# Substitutions in a minibinder against a Salinivibrio solute-binding protein

The target was the solute-binding protein family 3/N-terminal domain-containing protein from Salinivibrio.

Target sequence: MLWLLGITFSVSATEMTVAYRVHTDDSWQATQAIITQAMARVDPEIELQWIAMPLKRAEISLNKGIIDADTARTQFAYQHSDVVTYPSAPLFRVDYYLYGRTHVLSPQDYSQVVGLFGDQFAQKIAQKYQWNMLWARSESAALSMLQNERAQAMVGPGMFDDELGGEALSLIRQSEKPIASVSLFMVFHQRHAALAKRIGAVLESMNDSGTTAAILAKHGL

Starting binder sequence: MKIDELDLEYFKQMIIMNIAGYPYAEELTKKIKKMTIEQMEKLFSKYDLDHPTNDDLVKILLKFFQ

Structure prediction before any mutation:
Amino acid sequence: MLWLLGITFSVSATEMTVAYRVHTDDSWQATQAIITQAMARVDPEIELQWIAMPLKRAEISLNKGIIDADTARTQFAYQHSDVVTYPSAPLFRVDYYLYGRTHVLSPQDYSQVVGLFGDQFAQKIAQKYQWNMLWARSESAALSMLQNERAQAMVGPGMFDDELGGEALSLIRQSEKPIASVSLFMVFHQRHAALAKRIGAVLESMNDSGTTAAILAKHGL
Amino acid sequence: MKIDELDLEYFKQMIIMNIAGYPYAEELTKKIKKMTIEQMEKLFSKYDLDHPTNDDLVKILLKFFQ
């Protein structure tokens, strides 16, 4: 059996399962491009296995250690977890908006608002304005609730513009200004703490060099 | 629709959060927490859970549990 140690020239690439939120190609492709480049700089032998899932399902899966990482999450997403670790640097920042049917009112004028289930930053915004929330399992469900008058407004990141598509966007109005902004991070299971630290350094370097901004601009962000 | 154990936990949490603070929420929450995959699949096969208001969702759940 000692001879077999000399024969194994290639150890299988480490596969990492990474959750992402199902949305339009543009916002997801930018996020994937940033992560793929950062990961390749840290360890080009790591193979990323992308798994589409809703925000809360990703949270449950990561906390159980069923997946290795989640993507594009705020610092609030895992604020009560003791089994995850955040890289020191974010992927990028995102703005949050309100969306109305024909116009958008001041945030304080709403009582019933819809957001994506598992979006803990939307939950913090809702607490600030004391909204009664409907939590939808998808962007399309949230839009339907808005259009069918189940909610007075929808709250979410500006990437909804890309995910809803042009026809759907023509039926709603985005607030003139963002109502909040937040940094988005990768989040790793704690078993990957050393990798997360190295990814944080690379992401910081990519942000400082303008690489992240160039990737975002290439995808219309 | 076919769901797995992660989907079951996800749907339980979503439904519980959407009924919180409404009439019968405490009783319904106890029943939802004990649901099996088969029961959750039956709920989604019989009812539209994506579009009701919070009050309508409570009515759906009361009817589902008798």
């Amino acid at each position: 059996m000692l001879w077999l140690l000399g024969i194994t020239f290639s150890v299988s690439a480490t596969e990492m399962t990474v959750a992402y939120r199902v949305h339009t190609d543009d916002s997801w492709q930018a996020t994937q491009a940033i992560i793929t480049q950062a990961m390749a700089r840290v360890d080009p032998e790591i193979e990323l296995q992308w798994i589409a899932m809703p925000l809360k399902r990703a949270e449950i899966s990561l906390n159980k250690g069923i997946i290795d990482a989640d993507t594009a999450r705020t610092q609030f997403a895992y604020q009560h977890s003791d089994v995850v670790t955040y890289p020191s640097a974010p992927l990028f920042r995102v703005d949050y908006y309100l969306y109305g049917r024909t116009h958008v009112l001041s945030p304080q004028d709403y009582s019933q608002v819809v957001g994506l289930f598992g979006d803990q930053f939307a939950q913090k915004i809702a607490q600030k304005y004391q909204w009664n929330m409907l939590w939808a399992r998808s962007e399309s469900a949230a839009l339907s609730m808005l259009q069918n008058e189940r909610a007075q407004a929808m709250v979410g990141p500006g990437m909804f513009d890309d995910e809803l598509g042009g026809e759907a966007l023509s039926l709603i109005r985005q607030s003139e200004k963002p109502i909040a902004s937040v940094s988005l991070f990768m989040v790793f299971h704690q078993r990957h703490a050393a990798l997360a630290k190295r990814i944080g350094a690379v992401l910081e370097s990519m942000n400082d060099s303008g690489t992240t901004a160039a990737i975002l601009a290439k995808h219309g962000l | 629709m076919k769901i797995d154990e992660l989907d079951l936990e996800y749907f339980k949490q979503m439904i519980i959060m959407n009924i919180a603070g409404y009439p019968y929420a405490e009783e319904l929450t106890k029943k939802i927490k004990k649901m099996t995959i088969e029961q959750m699949e039956k709920l989604f096969s019989k009812y539209d859970l994506d579009h009701p208001t919070n009050d309508d969702l409570v009515k759906i759940l009361l009817k589902f549990f008798q």

All structures and binding changes were computed rather than measured, and reflect how a structure prediction model judged each variant's interface.

## 1. D50Q

D50Q was annotated as reducing predicted affinity relative to the starting design, which remained the template. Binder Asp50, in a loop, had formed a salt bridge with target Arg137. Glutamine can hydrogen bond but carries no charge, and the mutant could not be placed reliably on the target. Losing the charge pair was a plausible cause.

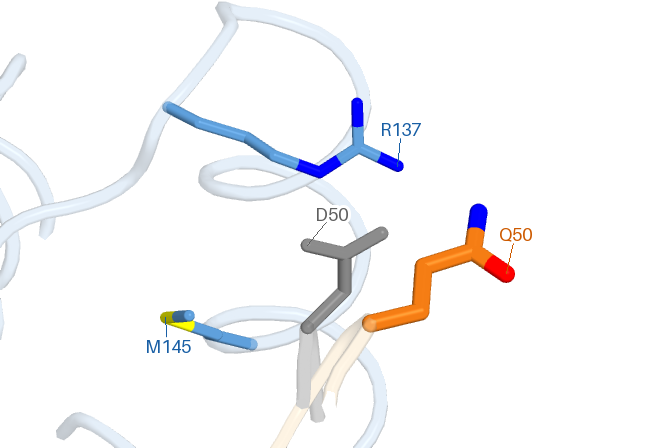
D50Q beside target Arg137 and Met145, with the old side chain gray, the new one orange and target residues blue. Each close-up shows one of several predicted models, with close polar atoms joined by dashes; the description keeps to bonds found in a majority of the models.

## 2. Q13M and N18G

With Q13M and N18G, the binder was predicted to bind worse. In its first helix, Gln13 had rested against target Phe117, while Asn18 had lain against target Trp135 and hydrogen bonded to its backbone. The mutant's binding mode was uncertain. Glycine removes that hydrogen-bonding side chain and tends to loosen helices, but its effect could not be separated from that of Q13M.

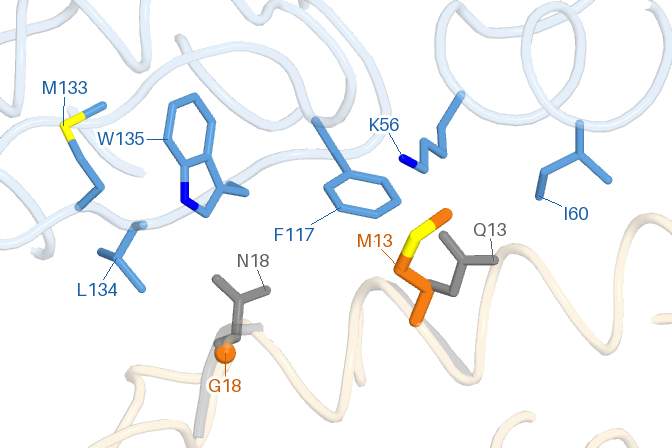
Q13M and N18G overlaid on the template's pose, near target Lys56, Phe117 and Trp135.

## 3. N18V

Predicted affinity for the N18V mutant went down, and no dependable complex emerged. Valine lacks the amide through which binder Asn18 had bonded to the backbone of target Trp135, a strand residue. Its branched shape also suits a helix poorly, so either property may have contributed.

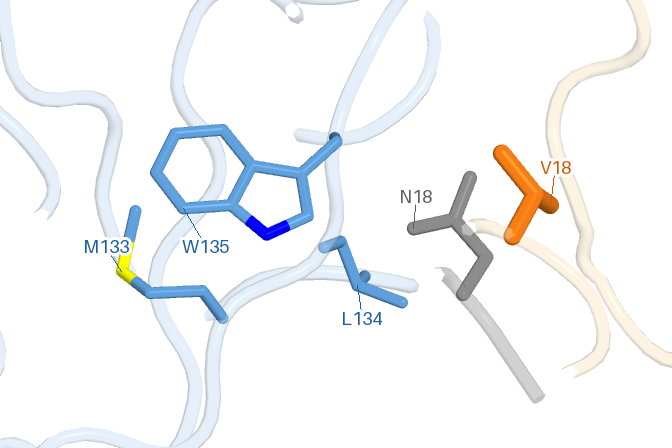
N18V beside target Met133, Leu134 and Trp135.

## 4. Q13Y and N54T

Once Q13Y and N54T were made, the modelled interaction was undermined. Binder Gln13 had contacted target Phe117, and Asn54, in binder helix 4, had contacted target Leu134. Tyrosine could in principle stack with a phenylalanine, but the mutant's placement was too uncertain to show this, and neither substitution could be blamed individually.

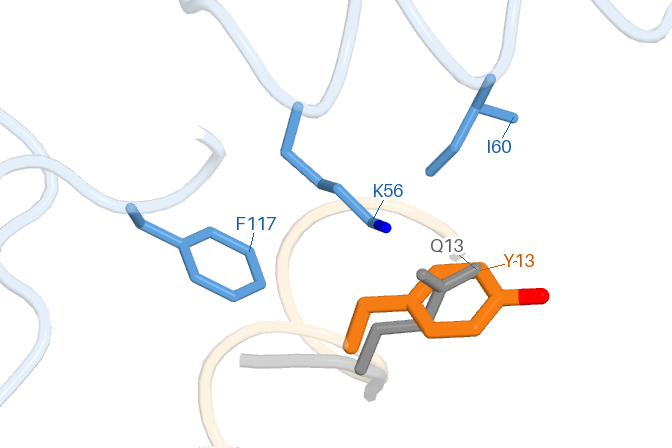
Q13Y among target Lys56, Ile60 and Phe117.

## 5. M14F

M14F, placed in the template, shifted predicted binding very favorably. Like the methionine before it, Phe14 in binder helix 1 sat against target Phe117 and Arg137. A rigid, flat ring probably fitted better beside an aromatic ring and a guanidinium group than a flexible chain had.

Elsewhere, binder Leu6, Phe11 and His51 gained contact with target Lys64, Arg137 and Ala141, respectively, while binder Tyr22 lost its hydrogen bond to target Asn132. This mutant became the template.

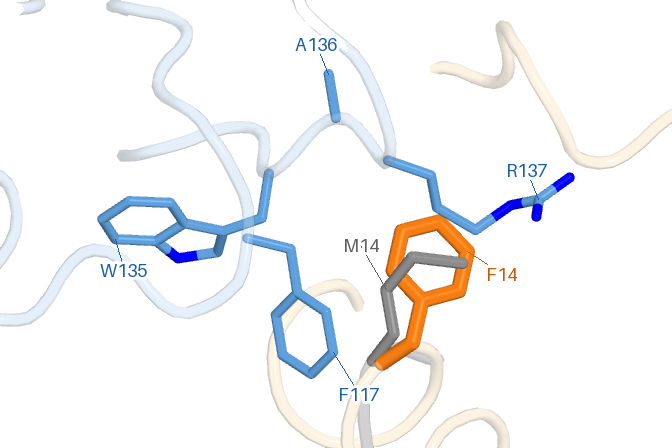
M14F with target Phe117, Trp135, Ala136 and Arg137.

## 6. L6Y

L6Y was annotated as sharply reducing predicted affinity. Leu6, in binder helix 1, had touched target Arg57, Lys64 and Ile66, whereas tyrosine kept only the contacts with Lys64 and Ile66. The salt bridge from binder Glu9 to target Lys64 also disappeared. The larger ring may have disturbed this patch more than a new hydrogen bond from binder Tyr22 to target Gln112 could offset.

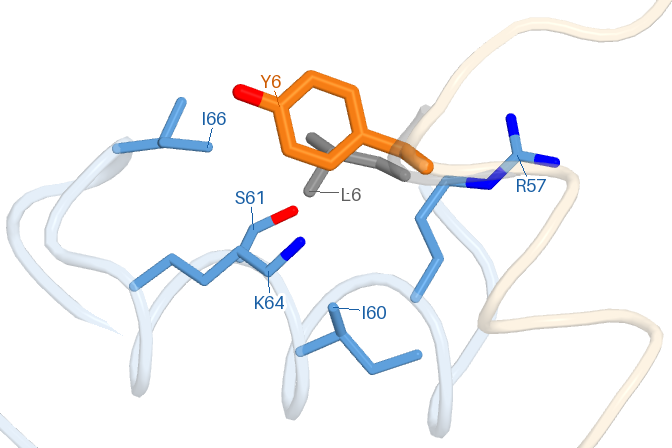
L6Y near target Arg57, Lys64 and Ile66.

## 7. N18D and D50N

With N18D and D50N, the binder was expected to bind far worse, and its position on the target was unresolved. The pair put a negative charge where binder Asn18 had bonded to the backbone of target Trp135, and removed the charge that had paired binder Asp50 with target Arg137. Side-chain shapes hardly changed, which pointed to charge or hydrogen bonding at either site.

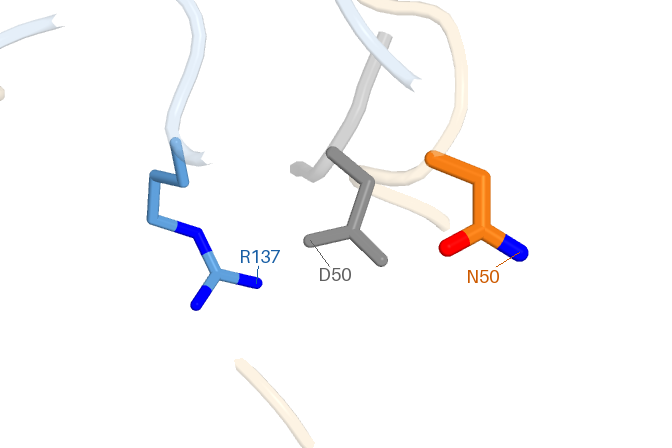
D50N overlaid on the template's pose, beside target Arg137.

## 8. D4W

Predicted affinity for the D4W mutant fell steeply. Asp4, in the loop before binder helix 1, had made a salt bridge with target Arg57, while tryptophan found no consistent contact with the target. This position appeared to contribute through charge, which a large hydrophobic surface could not replace.

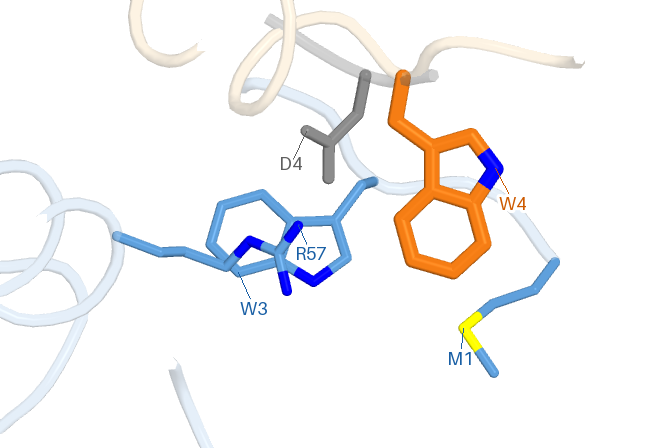
D4W with target Met1, Trp3 and Arg57.

## 9. L6E

Once L6E was made, the computed interaction weakened. The local contacts did not explain this: binder Glu6 retained leucine's packing against target Arg57 and Ile66, added Ile60, and formed a salt bridge with Lys64. The losses lay in binder helix 4, where Asn54 parted from target Gln112 and Leu134, and Asp56 lost its salt bridge to target Arg150. These may have outweighed the new charge pair.

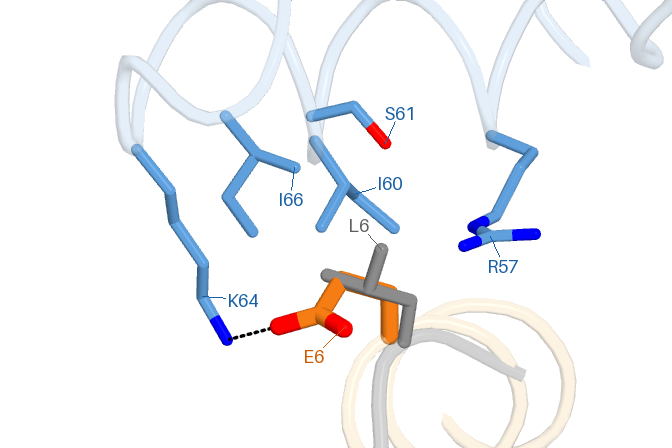
L6E among target Arg57, Ile60, Lys64 and Ile66.

## 10. F11W and F14M

F11W and F14M, placed together in the template, shifted predicted binding very unfavorably, leaving no trustworthy bound arrangement. Both phenylalanines in binder helix 1 had leaned on target Arg137, with Phe14 also meeting target Phe117. Undoing M14F likely accounted for some of the drop, given mutant 5, while the effect of the bulkier Trp11 remained unknown.

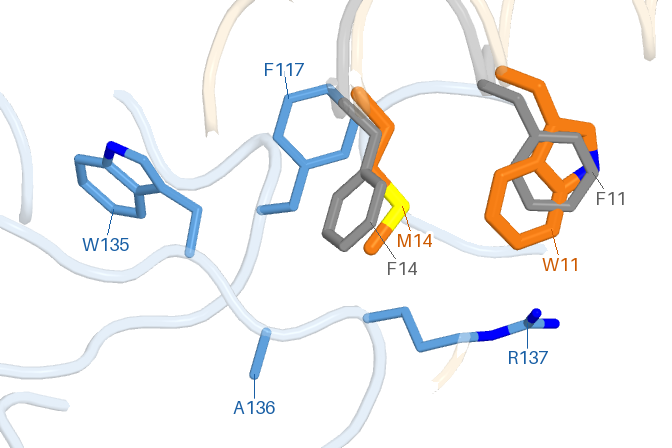
F11W and F14M near target Phe117, Trp135 and Arg137.

## 11. D56E

D56E was annotated as enhancing predicted affinity. At this position in binder helix 4, aspartate and glutamate each formed a salt bridge with target Arg150, so no new partner explained the gain. Glutamate's extra methylene may have let the charges meet with better geometry. The substitution joined M14F in the template.

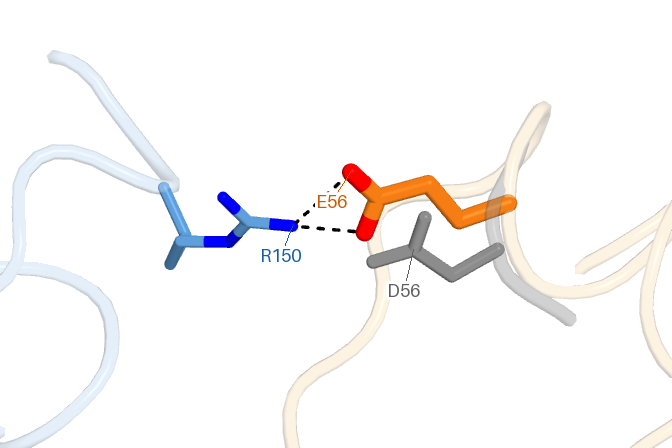
D56E beside target Arg150.

## 12. D50W

With D50W, the binder was predicted to bind far worse. Tryptophan in the binder loop still lay against target Arg137, but the aspartate's salt bridge was gone. Together with D50Q, this suggested that position 50 needed a negative charge, even though the same arginine accommodated an aromatic ring at binder position 14.

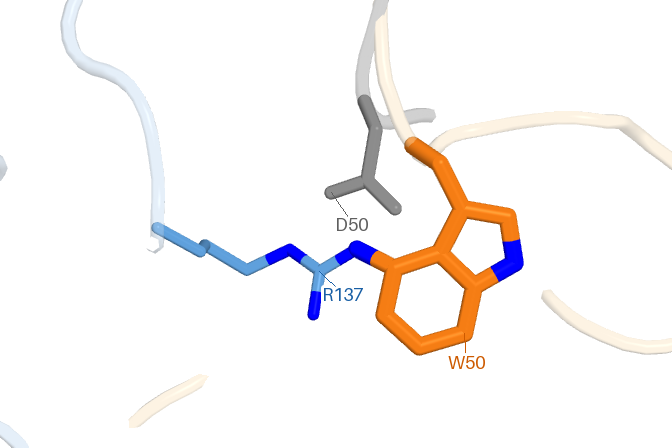
D50W next to target Arg137.

## 13. N18D

Predicted affinity for the N18D mutant dropped sharply, and its docking was uncertain. This isolated one substitution from mutant 7, although on a newer template. Aspartate resembles binder Asn18 in size but normally cannot donate a hydrogen bond. A need for a donor to the backbone of target Trp135 would fit this result and those of the valine and glycine mutants.

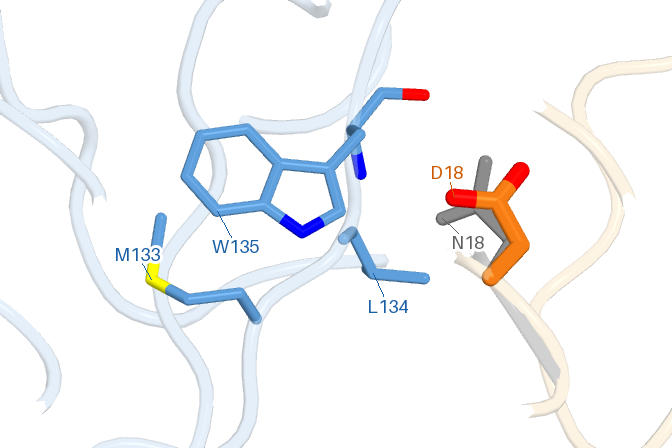
N18D overlaid on the template's pose, alongside target Met133, Leu134 and Trp135.

## 14. N18L and T53K

Once N18L and T53K were made, the modelled interaction was severely undermined. Binder Leu18 lacked the backbone hydrogen bond and only grazed target Trp135. In the binder loop, Thr53 had rested on target Arg150, which Lys53 scarcely reached, perhaps because like charges repel.

Binder Phe14 gained contact with target Trp135, but binder Tyr10 left target Pro54, and binder Asn54 lost its hydrogen bonds to target Gln112 and the Met133 backbone. The damage could not be divided between the substitutions.

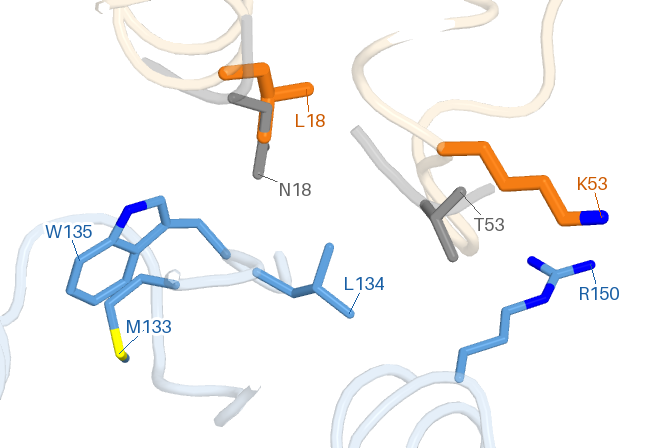
N18L and T53K with target Met133, Leu134, Trp135 and Arg150.

## 15. Q13L and F14L

Q13L and F14L, placed in the template's first helix, shifted predicted binding unfavorably. Binder Leu13 kept glutamine's contact with target Ile60 and added Phe117. Binder Leu14 still met target Phe117 but no longer reached Arg137. This was consistent with a preference for a ring at position 14, although Q13L could also have contributed.

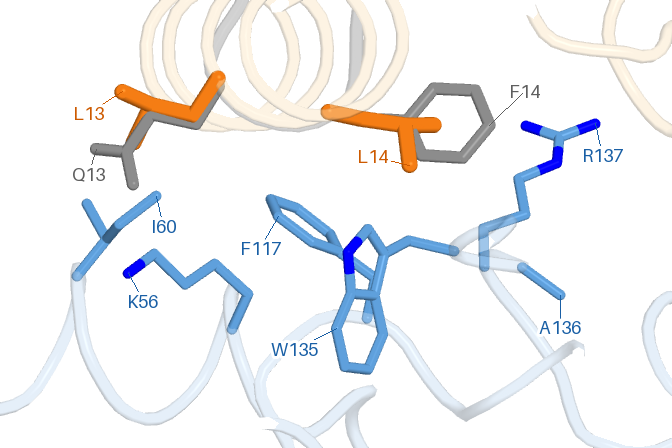
Q13L and F14L near target Ile60, Phe117 and Arg137.

## 16. F11L and P52A

The pair F11L and P52A was annotated as enhancing predicted affinity. Leu11, in binder helix 1, preserved phenylalanine's contact with target Arg137. In the binder loop, Pro52 had only brushed target Leu134, Met145 and Arg150, and alanine stayed marginally in touch with Leu134 and Met145. These contacts did not explain the gain. Removing proline may have relaxed the loop, but neither substitution was tested alone. Both were kept.

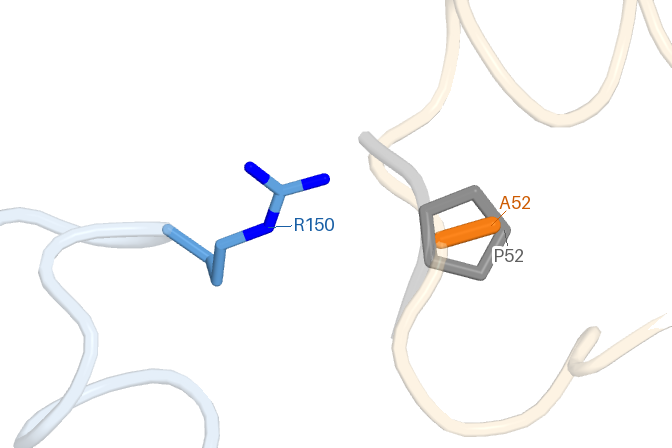
P52A near target Arg150.

## The final design and what the predictions favored

Mutant 16 was the best design overall, carrying F11L, M14F, P52A and D56E. Its interface was modelled with confidence, and it was predicted to bind far better than the start.

Final binder sequence: MKIDELDLEYLKQFIIMNIAGYPYAEELTKKIKKMTIEQMEKLFSKYDLDHATNDELVKILLKFFQ

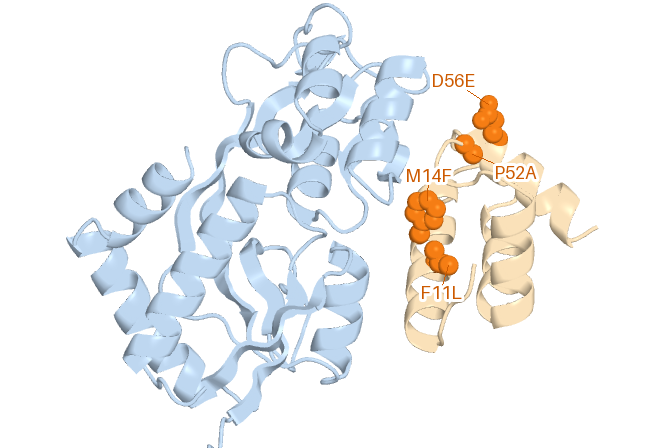
The final complex, with the target pale blue, the binder pale orange and the side chains that differ from the start as orange spheres.

The predictions favored a packed first helix supported by acidic side chains facing the target's arginines. At the center, phenylalanine was preferred at binder position 14, against target Phe117, Ala136 and Arg137. Binder Tyr10 and Met17 also lay against target Phe117, though neither was varied. Position 18 favored asparagine, probably as a hydrogen bond donor to the backbone of target Trp135, and every mutant that replaced it fared worse.

Around this center, binder Asp4 and Asp7 paired with target Arg57, binder Glu9 with target Lys64, and binder Asp50 with target Arg137. Glutamate was preferred over aspartate at binder position 56, opposite target Arg150. Binder Asn54 supplied hydrogen bonds to target Gln112 and the Met133 backbone, while binder Leu11 and Ala52 were supported only as a pair.

The predictions argued against trading the binder's Asp4 or Asp50 for tryptophan, neutralizing Asp50, or making position 18 acidic or aliphatic. They also preferred leucine to tyrosine or glutamate at position 6, where even an added salt bridge came with lost contacts elsewhere and weaker predicted binding.